Student: The target is an AraC family transcriptional regulator from Xanthomonadaceae: MRDALELAAVRVTGGYLRPQTLVDGYLRLQAWIDENGIERNTSLLLGMSMDDPDIVPLEDCRYDFACTVPATIKRESGIRRTQIPAAHWATLNCVGDISIVEDAWTHLFRDWLPTSGWQAAALPAIEIFHQRPEVIGWDRFDLDCCLPVVPLAVG

The starting nanobody, numbered sequentially, is: QVQLVESGGGLVQAGDSLRLSCAASGLTFSTHVMGWFRQAPGREREFVASISRSGNTDYGTDSVKGRFAISRDNAKNTMYLQMNSLKPEDTAVYYCAAFGSLYSIPTPPYWGQGTQVTVSS

Predicted structure:
Amino acid sequence: MRDALELAAVRVTGGYLRPQTLVDGYLRLQAWIDENGIERNTSLLLGMSMDDPDIVPLEDCRYDFACTVPATIKRESGIRRTQIPAAHWATLNCVGDISIVEDAWTHLFRDWLPTSGWQAAALPAIEIFHQRPEVIGWDRFDLDCCLPVVPLAVG
Amino acid sequence: QVQLVESGGGLVQAGDSLRLSCAASGLTFSTHVMGWFRQAPGREREFVASISRSGNTDYGTDSVKGRFAISRDNAKNTMYLQMNSLKPEDTAVYYCAAFGSLYSIPTPPYWGQGTQVTVSS
């Protein structure tokens, strides 16, 4: 169970097809963090994939970069504000290249979830970055894959 | 390791048809969104078509819609691009692409080596 997250976010559309827009969106968030004095030591850095390519064309698929913000930051602070409500999260830590991250998501959905007693919640799945991409590069990751879940049944 | 190998390119006349194939190995083919891109000399690589895990298709430009058809055969780990009514403007190197998981940060896809399609007038 994780508490609600208050977020400042930048949305990237079509990142699969134009990877430079992903980097540009991330840098916009980082600039906002610097301008608003968000302390990186106490703030989470997140990524959220918002769309299913089985439903949404790749050019329209959205990925949000976000950070947690303290309640003292004004809502009219030059960036989109959003919230993830309190939820249960199935979590798997990943250190490696993108294939390790993809394997972790596959494990959560194919291996763990069907026999877990849980079902996916109607909330975005998130990646919590433990190291910043501009430090370790965009081809390596140290992150948690976090799947929001609710109990299948109360019995 | 992931390998994508294109085949079926060649030299054809305007109005002809070609069928491109992309054989995939080193990945679980059925769980990946697959796509075709093309690059003409001196041009940026452009999106041609994609096919989702469940078979939903999308096409990059109006000039491609209705002439090209993407399909997949998960049992053969193979994706296809049927290209009909070819025009000289379709001349390009055609690349197969496999995209990552829908929950992952959208990194660049895995790429094939490309196959040349040349359409003469």
């Amino acid at each position: 169970m994780r508490d609600a997250l208050e977020l400042a976010a930048v949305r990237v559309t079509g990142g699969y097809l134009r990877p430079q827009t992903l980097v540009d969106g991330y840098l916009r968030l980082q600039a906002w963090i610097d301008e608003n004095g968000i302390e990186r030591n106490t703030s989470l850095l997140l990524g959220m994939s918002m769309d299913d390519p089985d439903i949404v064309p790749l050019e329209d698929c959205r990925y949000d970069f976000a950070c947690t913000v303290p309640a003292t930051i004004k809502r009219e602070s030059g960036i989109r504000r959003t919230q993830i409500p309190a939820a249960h999260w199935a979590t798997l830590n990943c250190v490696g290249d993108i294939s390790i991250v993809e394997d972790a998501w596959t494990h959560l959905f194919r291996d763990w979830l069907p026999t877990s007693g849980w079902q996916a919640a109607a909330l975005p799945a998130i990646e919590i970055f433990h190291q910043r991409p501009e430090v370790i590069g965009w081809d390596r990751f140290d992150l948690d894959c976090c799947l929001p879940v609710v109990p299948l049944a109360v019995g | 390791q992931v390998q994508l190998v294109e085949s079926g390119g060649g030299l054809v006349q305007a109005g002809d048809s070609l069928r491109l194939s992309c054989a995939a190995s080193g990945l679980t083919f059925s769980t990946h969104v697959m796509g075709w891109f093309r690059q003409a000399p001196g041009r940026e690589r452009e999106f041609v078509a994609s096919i989702s895990r469940s078979g939903n298709t999308d096409y990059g430009t109006d000039s491609v819609k209705g002439r090209f058809a993407i399909s997949r055969d998960n049992a053969k780990n193979t994706m296809y691009l049927q290209m009909n009514s070819l025009k000289p403007e379709d001349t390009a190197v055609y690349y197969c692409a496999a995209f990552g998981s829908l929950y992952s940060i959208p990194t660049p896809p895995y790429w094939g080596q490309g196959t040349q399609v040349t359409v003469s007038s």

Tutor: All structures and binding outcomes here are computational estimates, and none has been measured.

Student: What does S to R at position 50 of the nanobody do?

Tutor: Predicted affinity is about the same. This CDR2 serine only grazes target L58, whereas arginine rests against it and hydrogen-bonds to the backbone of target P53 and V56. Binder P108 loses target P19, though, so gains and losses may cancel. The parent sequence keeps serine.

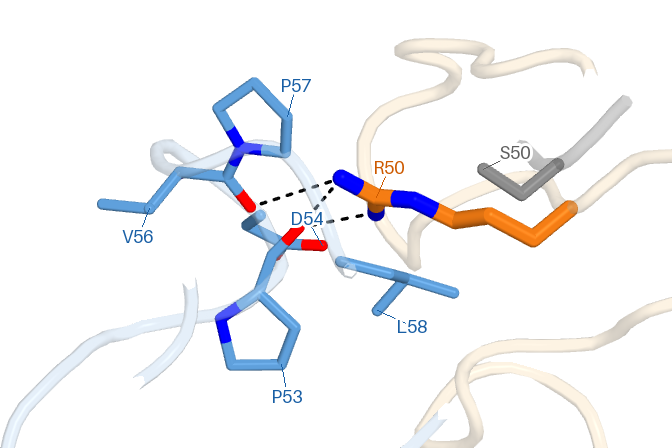
S to R at position 50, near target P53, V56 and L58, with the old side chain gray, the new one orange and target residues blue. In every panel, a dashed line is a polar contact in that particular model; a bond that most other predictions lack is treated as absent in the text.

Student: And Y to H at position 110, in CDR3?

Tutor: It ranks about level, so tyrosine stays. Tyrosine brushes target I98, S99 and E102, and histidine brushes only I98. Such light contacts probably leave little to lose.

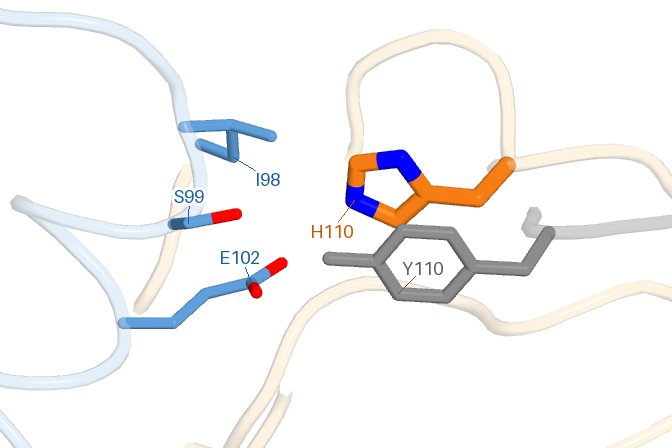
Y to H at position 110, with target I98, S99 and E102.

Student: What about S to G at position 104?

Tutor: The prediction hardly moves, and serine remains. Both residues sit loosely near target Y63, W105 and E127, which suggests this CDR3 hydroxyl contributes little.

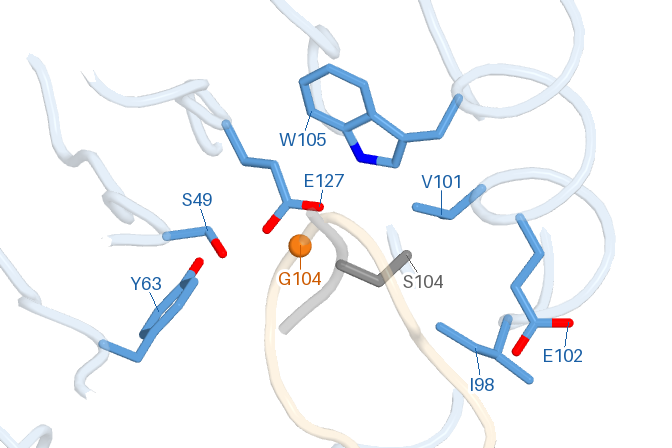
S to G at position 104, with target Y63, W105 and E127.

Student: How does V to Y at position 33 fare?

Tutor: It is expected to reduce affinity and is dropped. In CDR1, valine lies against target P53 and L58; tyrosine keeps only P53. Binder L102 also loses its backbone hydrogen bond to target S49, but that happens in the two preceding rounds without penalty. More likely, the large ring fits this nonpolar patch poorly.

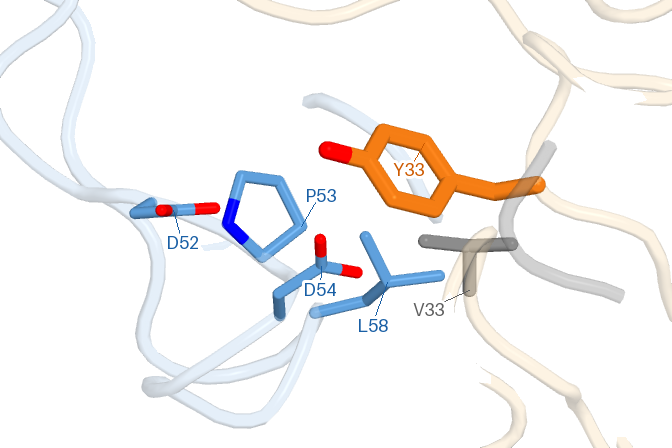
V to Y at position 33, with target P53 and L58.

Student: Suppose we make S to Q at position 104.

Tutor: Predicted affinity is essentially unchanged. Glutamine reaches target I98 and E102, which serine merely skims, yet the closer contact brings no clear benefit. We keep serine.

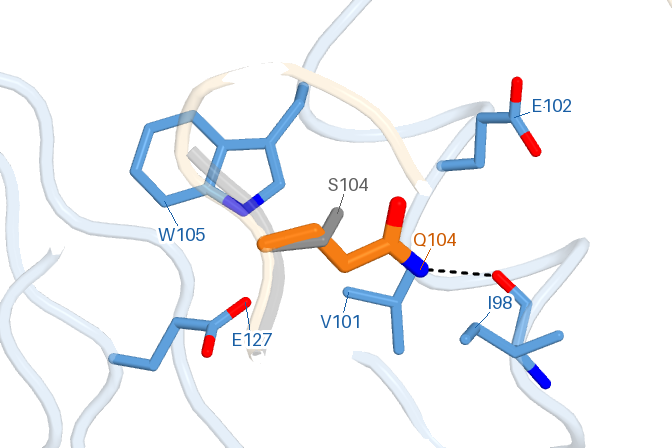
S to Q at position 104, with target I98 and E102.

Student: What happens with T to L at position 107?

Tutor: It comes out far ahead in the prediction and becomes the parent sequence. Threonine makes only faint contact with target I98 and F141. Leucine extends from CDR3 to nestle against target P19, L22, V23 and W138. Replacing a short, polar side chain with a longer hydrocarbon probably buries this hydrophobic surface much better.

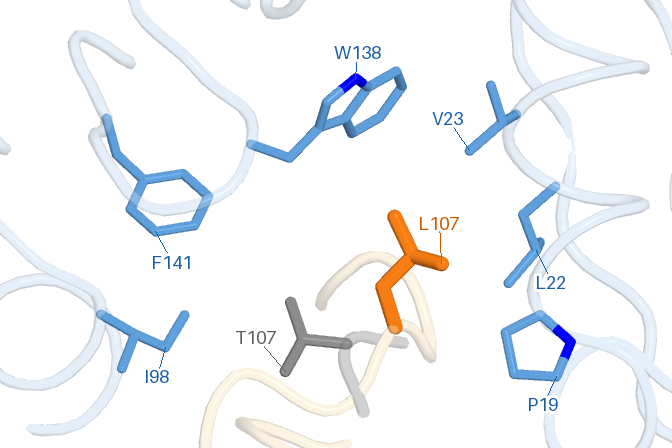
T to L at position 107, with target P19, L22, V23 and W138.

Student: Next is Y to N at position 103.

Tutor: That is expected to enhance affinity, so it joins L107 in the parent sequence. Tyrosine lies against target W105 and F109, while asparagine retains only W105. The contacts do not explain the gain.

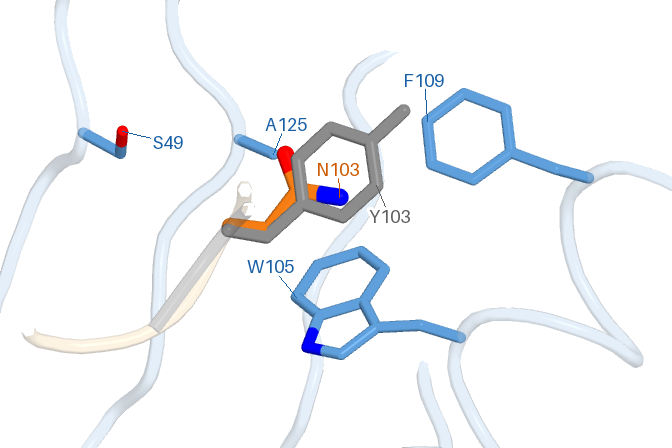
Y to N at position 103, with target W105 and F109.

Student: And F to L at position 99?

Tutor: Predicted affinity is higher, and this replacement is carried forward too. Phenylalanine leans on target Y16, whereas leucine lightly touches Y16, L17 and L58. Meanwhile, binder V33 gains target L58, binder L102 gains target D52, and binder N103 reaches target F109. Leucine at the base of CDR3 may let its neighbors settle better.

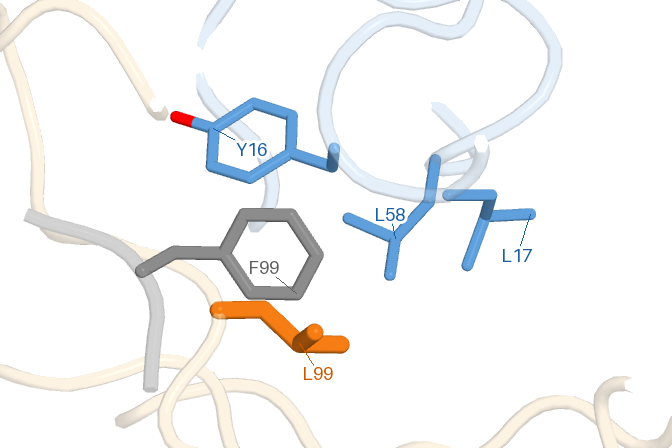
F to L at position 99, with target Y16, L17 and L58.

Student: What about L to V at position 99?

Tutor: It ranks worse, so leucine stays. Valine sits closer to target Y16, P53 and L58, but binder H32 loses target E102, and binder S52 loses its hydrogen bond to target D54. The shorter, branched side chain may gain its own contacts by shifting the surrounding loops.

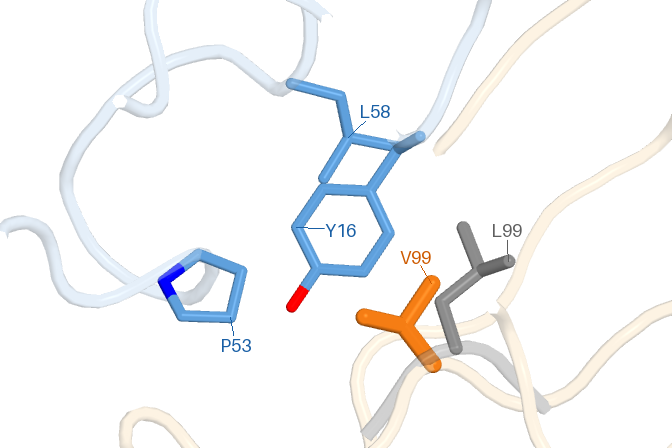
L to V at position 99, with the old binder laid onto the new pose and target Y16, P53 and L58.

Student: How about L to F at position 102?

Tutor: The two come out roughly even in the prediction, and leucine remains. It contacts target D52, while the ring also covers target S49, D51 and P53. That largely polar stretch may offer little reward for more hydrophobic bulk.

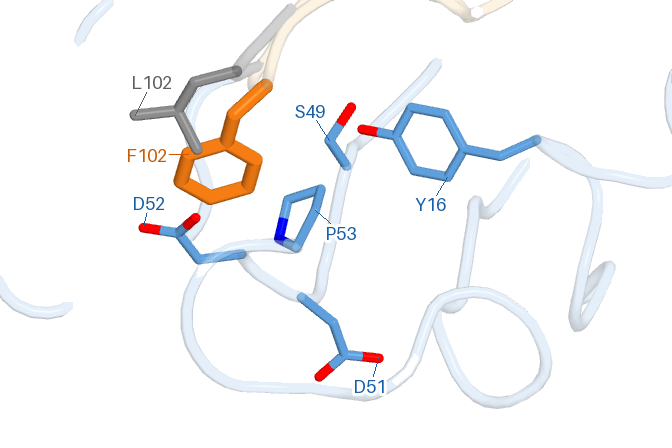
L to F at position 102, with target S49, D51, D52 and P53.

Student: What does L to E at position 99 do?

Tutor: Predicted affinity is far lower, and it is discarded. Glutamate presses against target Y16, where leucine has only light contact, and binder I105 loses its backbone hydrogen bond to target E127. A charge in these mostly nonpolar surroundings probably sheds water at a cost and disturbs CDR3.

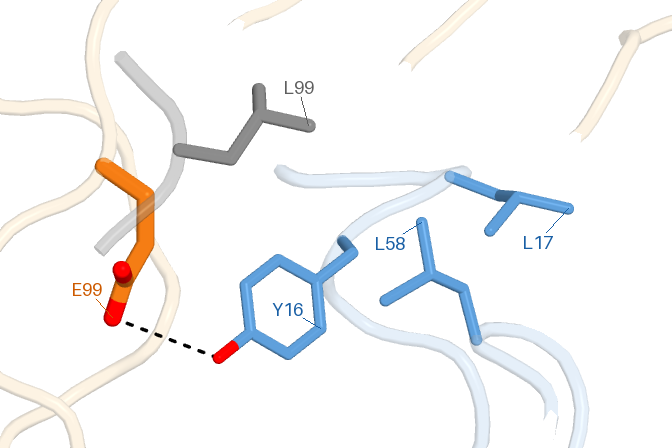
L to E at position 99, with target Y16, L17 and L58.

Student: And S to N at position 50?

Tutor: It is expected to make little difference, so serine stays. Asparagine firms up the contact with target L58, but as with arginine, that alone seems insufficient.

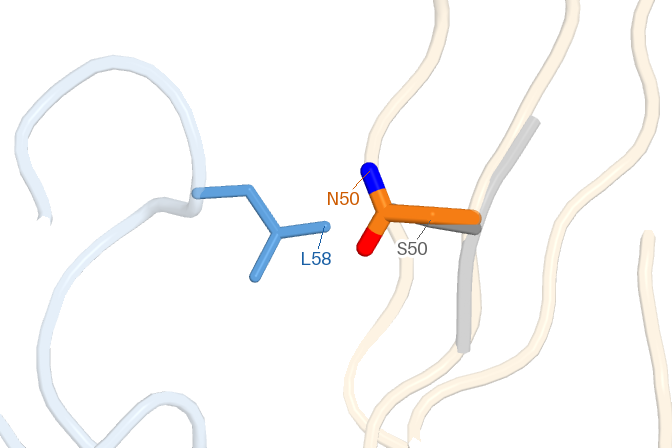
S to N at position 50, with target L58.

Student: What follows from I to V at position 105?

Tutor: This replacement is expected to hurt and is set aside. Isoleucine sits among target Y63, F65 and F141, with its backbone hydrogen-bonded to target E127. Valine keeps Y63 and F65 and picks up L22 and W138, but loses F141 and the hydrogen bond. It may be too short to fill this aromatic pocket while holding the backbone in place.

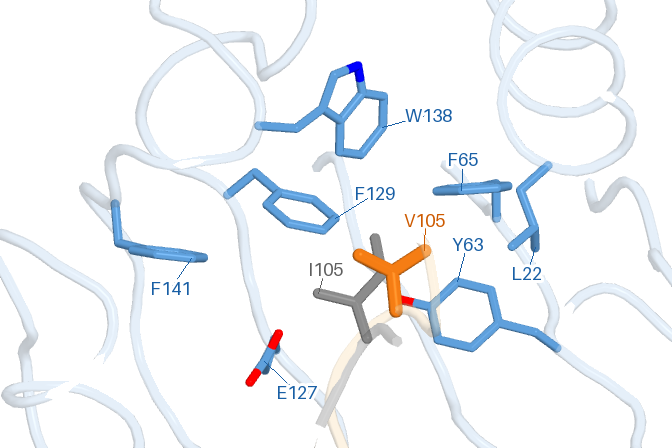
I to V at position 105, with target Y63, F65, E127 and F141.

Student: And I to L at position 105?

Tutor: It ranks alongside the parent sequence, which keeps isoleucine. Leucine gains target L22 and W138 as valine does, but also preserves F141 and the bond to E127. That suggests size matters here more than branching.

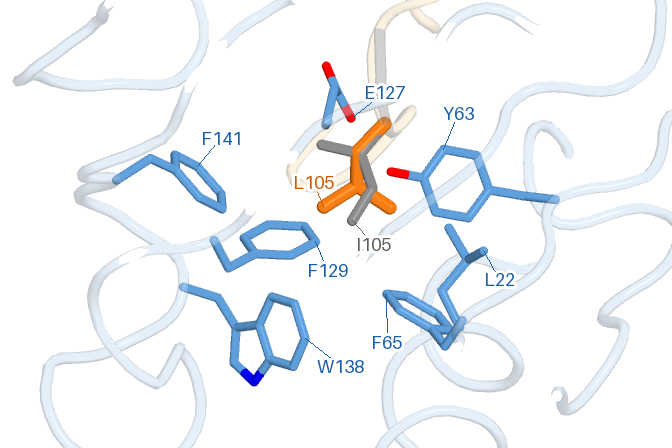
I to L at position 105, with target L22, E127, W138 and F141.

Student: What about L to Y at position 102?

Tutor: Predicted affinity holds steady, and leucine is retained. Like phenylalanine, tyrosine extends the contact from target D52 to S49, D51 and P53, while binder N103 loses target A125. The hydroxyl adds no evident advantage.

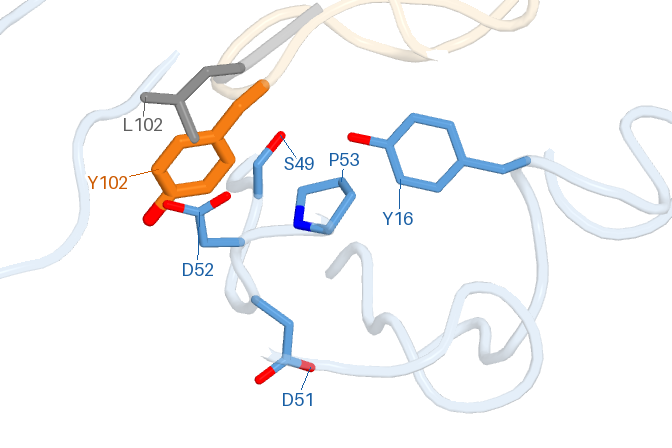
L to Y at position 102, with target S49, D51, D52 and P53.

Student: How does R to S at position 53 fare?

Tutor: It comes out about even in the prediction, so arginine stays. Its CDR2 salt bridges with target D52 and D54 disappear, but serine keeps the backbone hydrogen bond to D54 and adds one through its side chain. That may compensate, since salt bridges often contribute little when exposed to water.

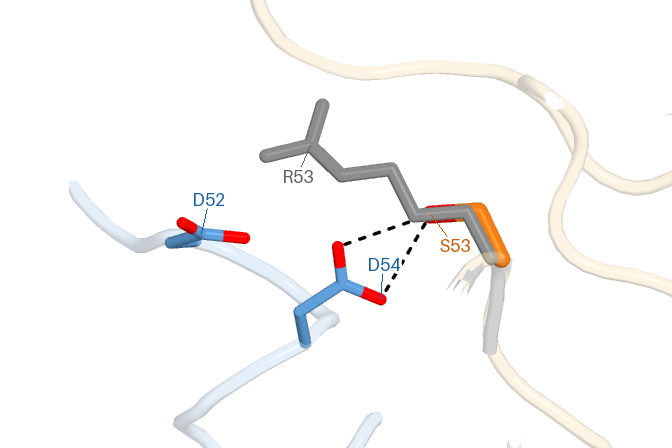
R to S at position 53, with target D52 and D54.

Student: Which design is best overall?

Tutor: The one combining T to L at position 107, Y to N at position 103 and F to L at position 99. It ranks far better than the start, with a confidently predicted interface: QVQLVESGGGLVQAGDSLRLSCAASGLTFSTHVMGWFRQAPGREREFVASISRSGNTDYGTDSVKGRFAISRDNAKNTMYLQMNSLKPEDTAVYYCAALGSLNSIPLPPYWGQGTQVTVSS

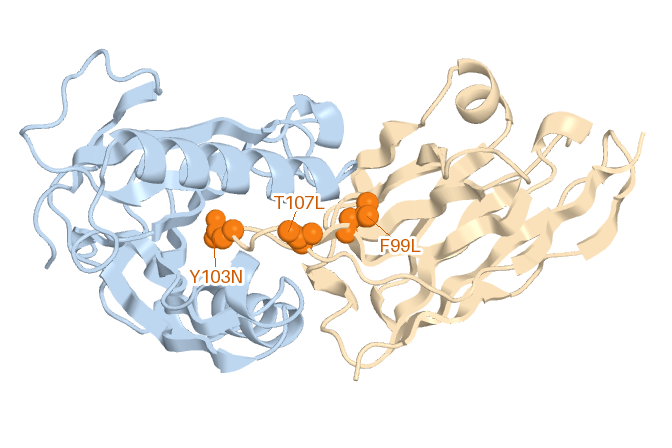
The final complex, with the target pale blue, the binder pale orange and the side chains that differ from the start as orange spheres.

Student: So what does this target want from a binder?

Tutor: The predictions favor hydrophobic CDR3 side chains of the right size: leucine at 107 against target P19, L22 and W138, and isoleucine or leucine at 105 in the aromatic pocket, with the backbone bond to target E127 intact. They prefer leucine at 99, asparagine over tyrosine at 103, and compact valine at 33. Binder residues 52, 53, 54 and 56 supply hydrogen bonds around target D54, though the positive charge at 53 appears dispensable. Positions 50, 102, 104 and 110 tolerate the replacements tried, without clear gain. The predictions argue against tyrosine at 33, valine at 99 or 105, and especially glutamate at 99.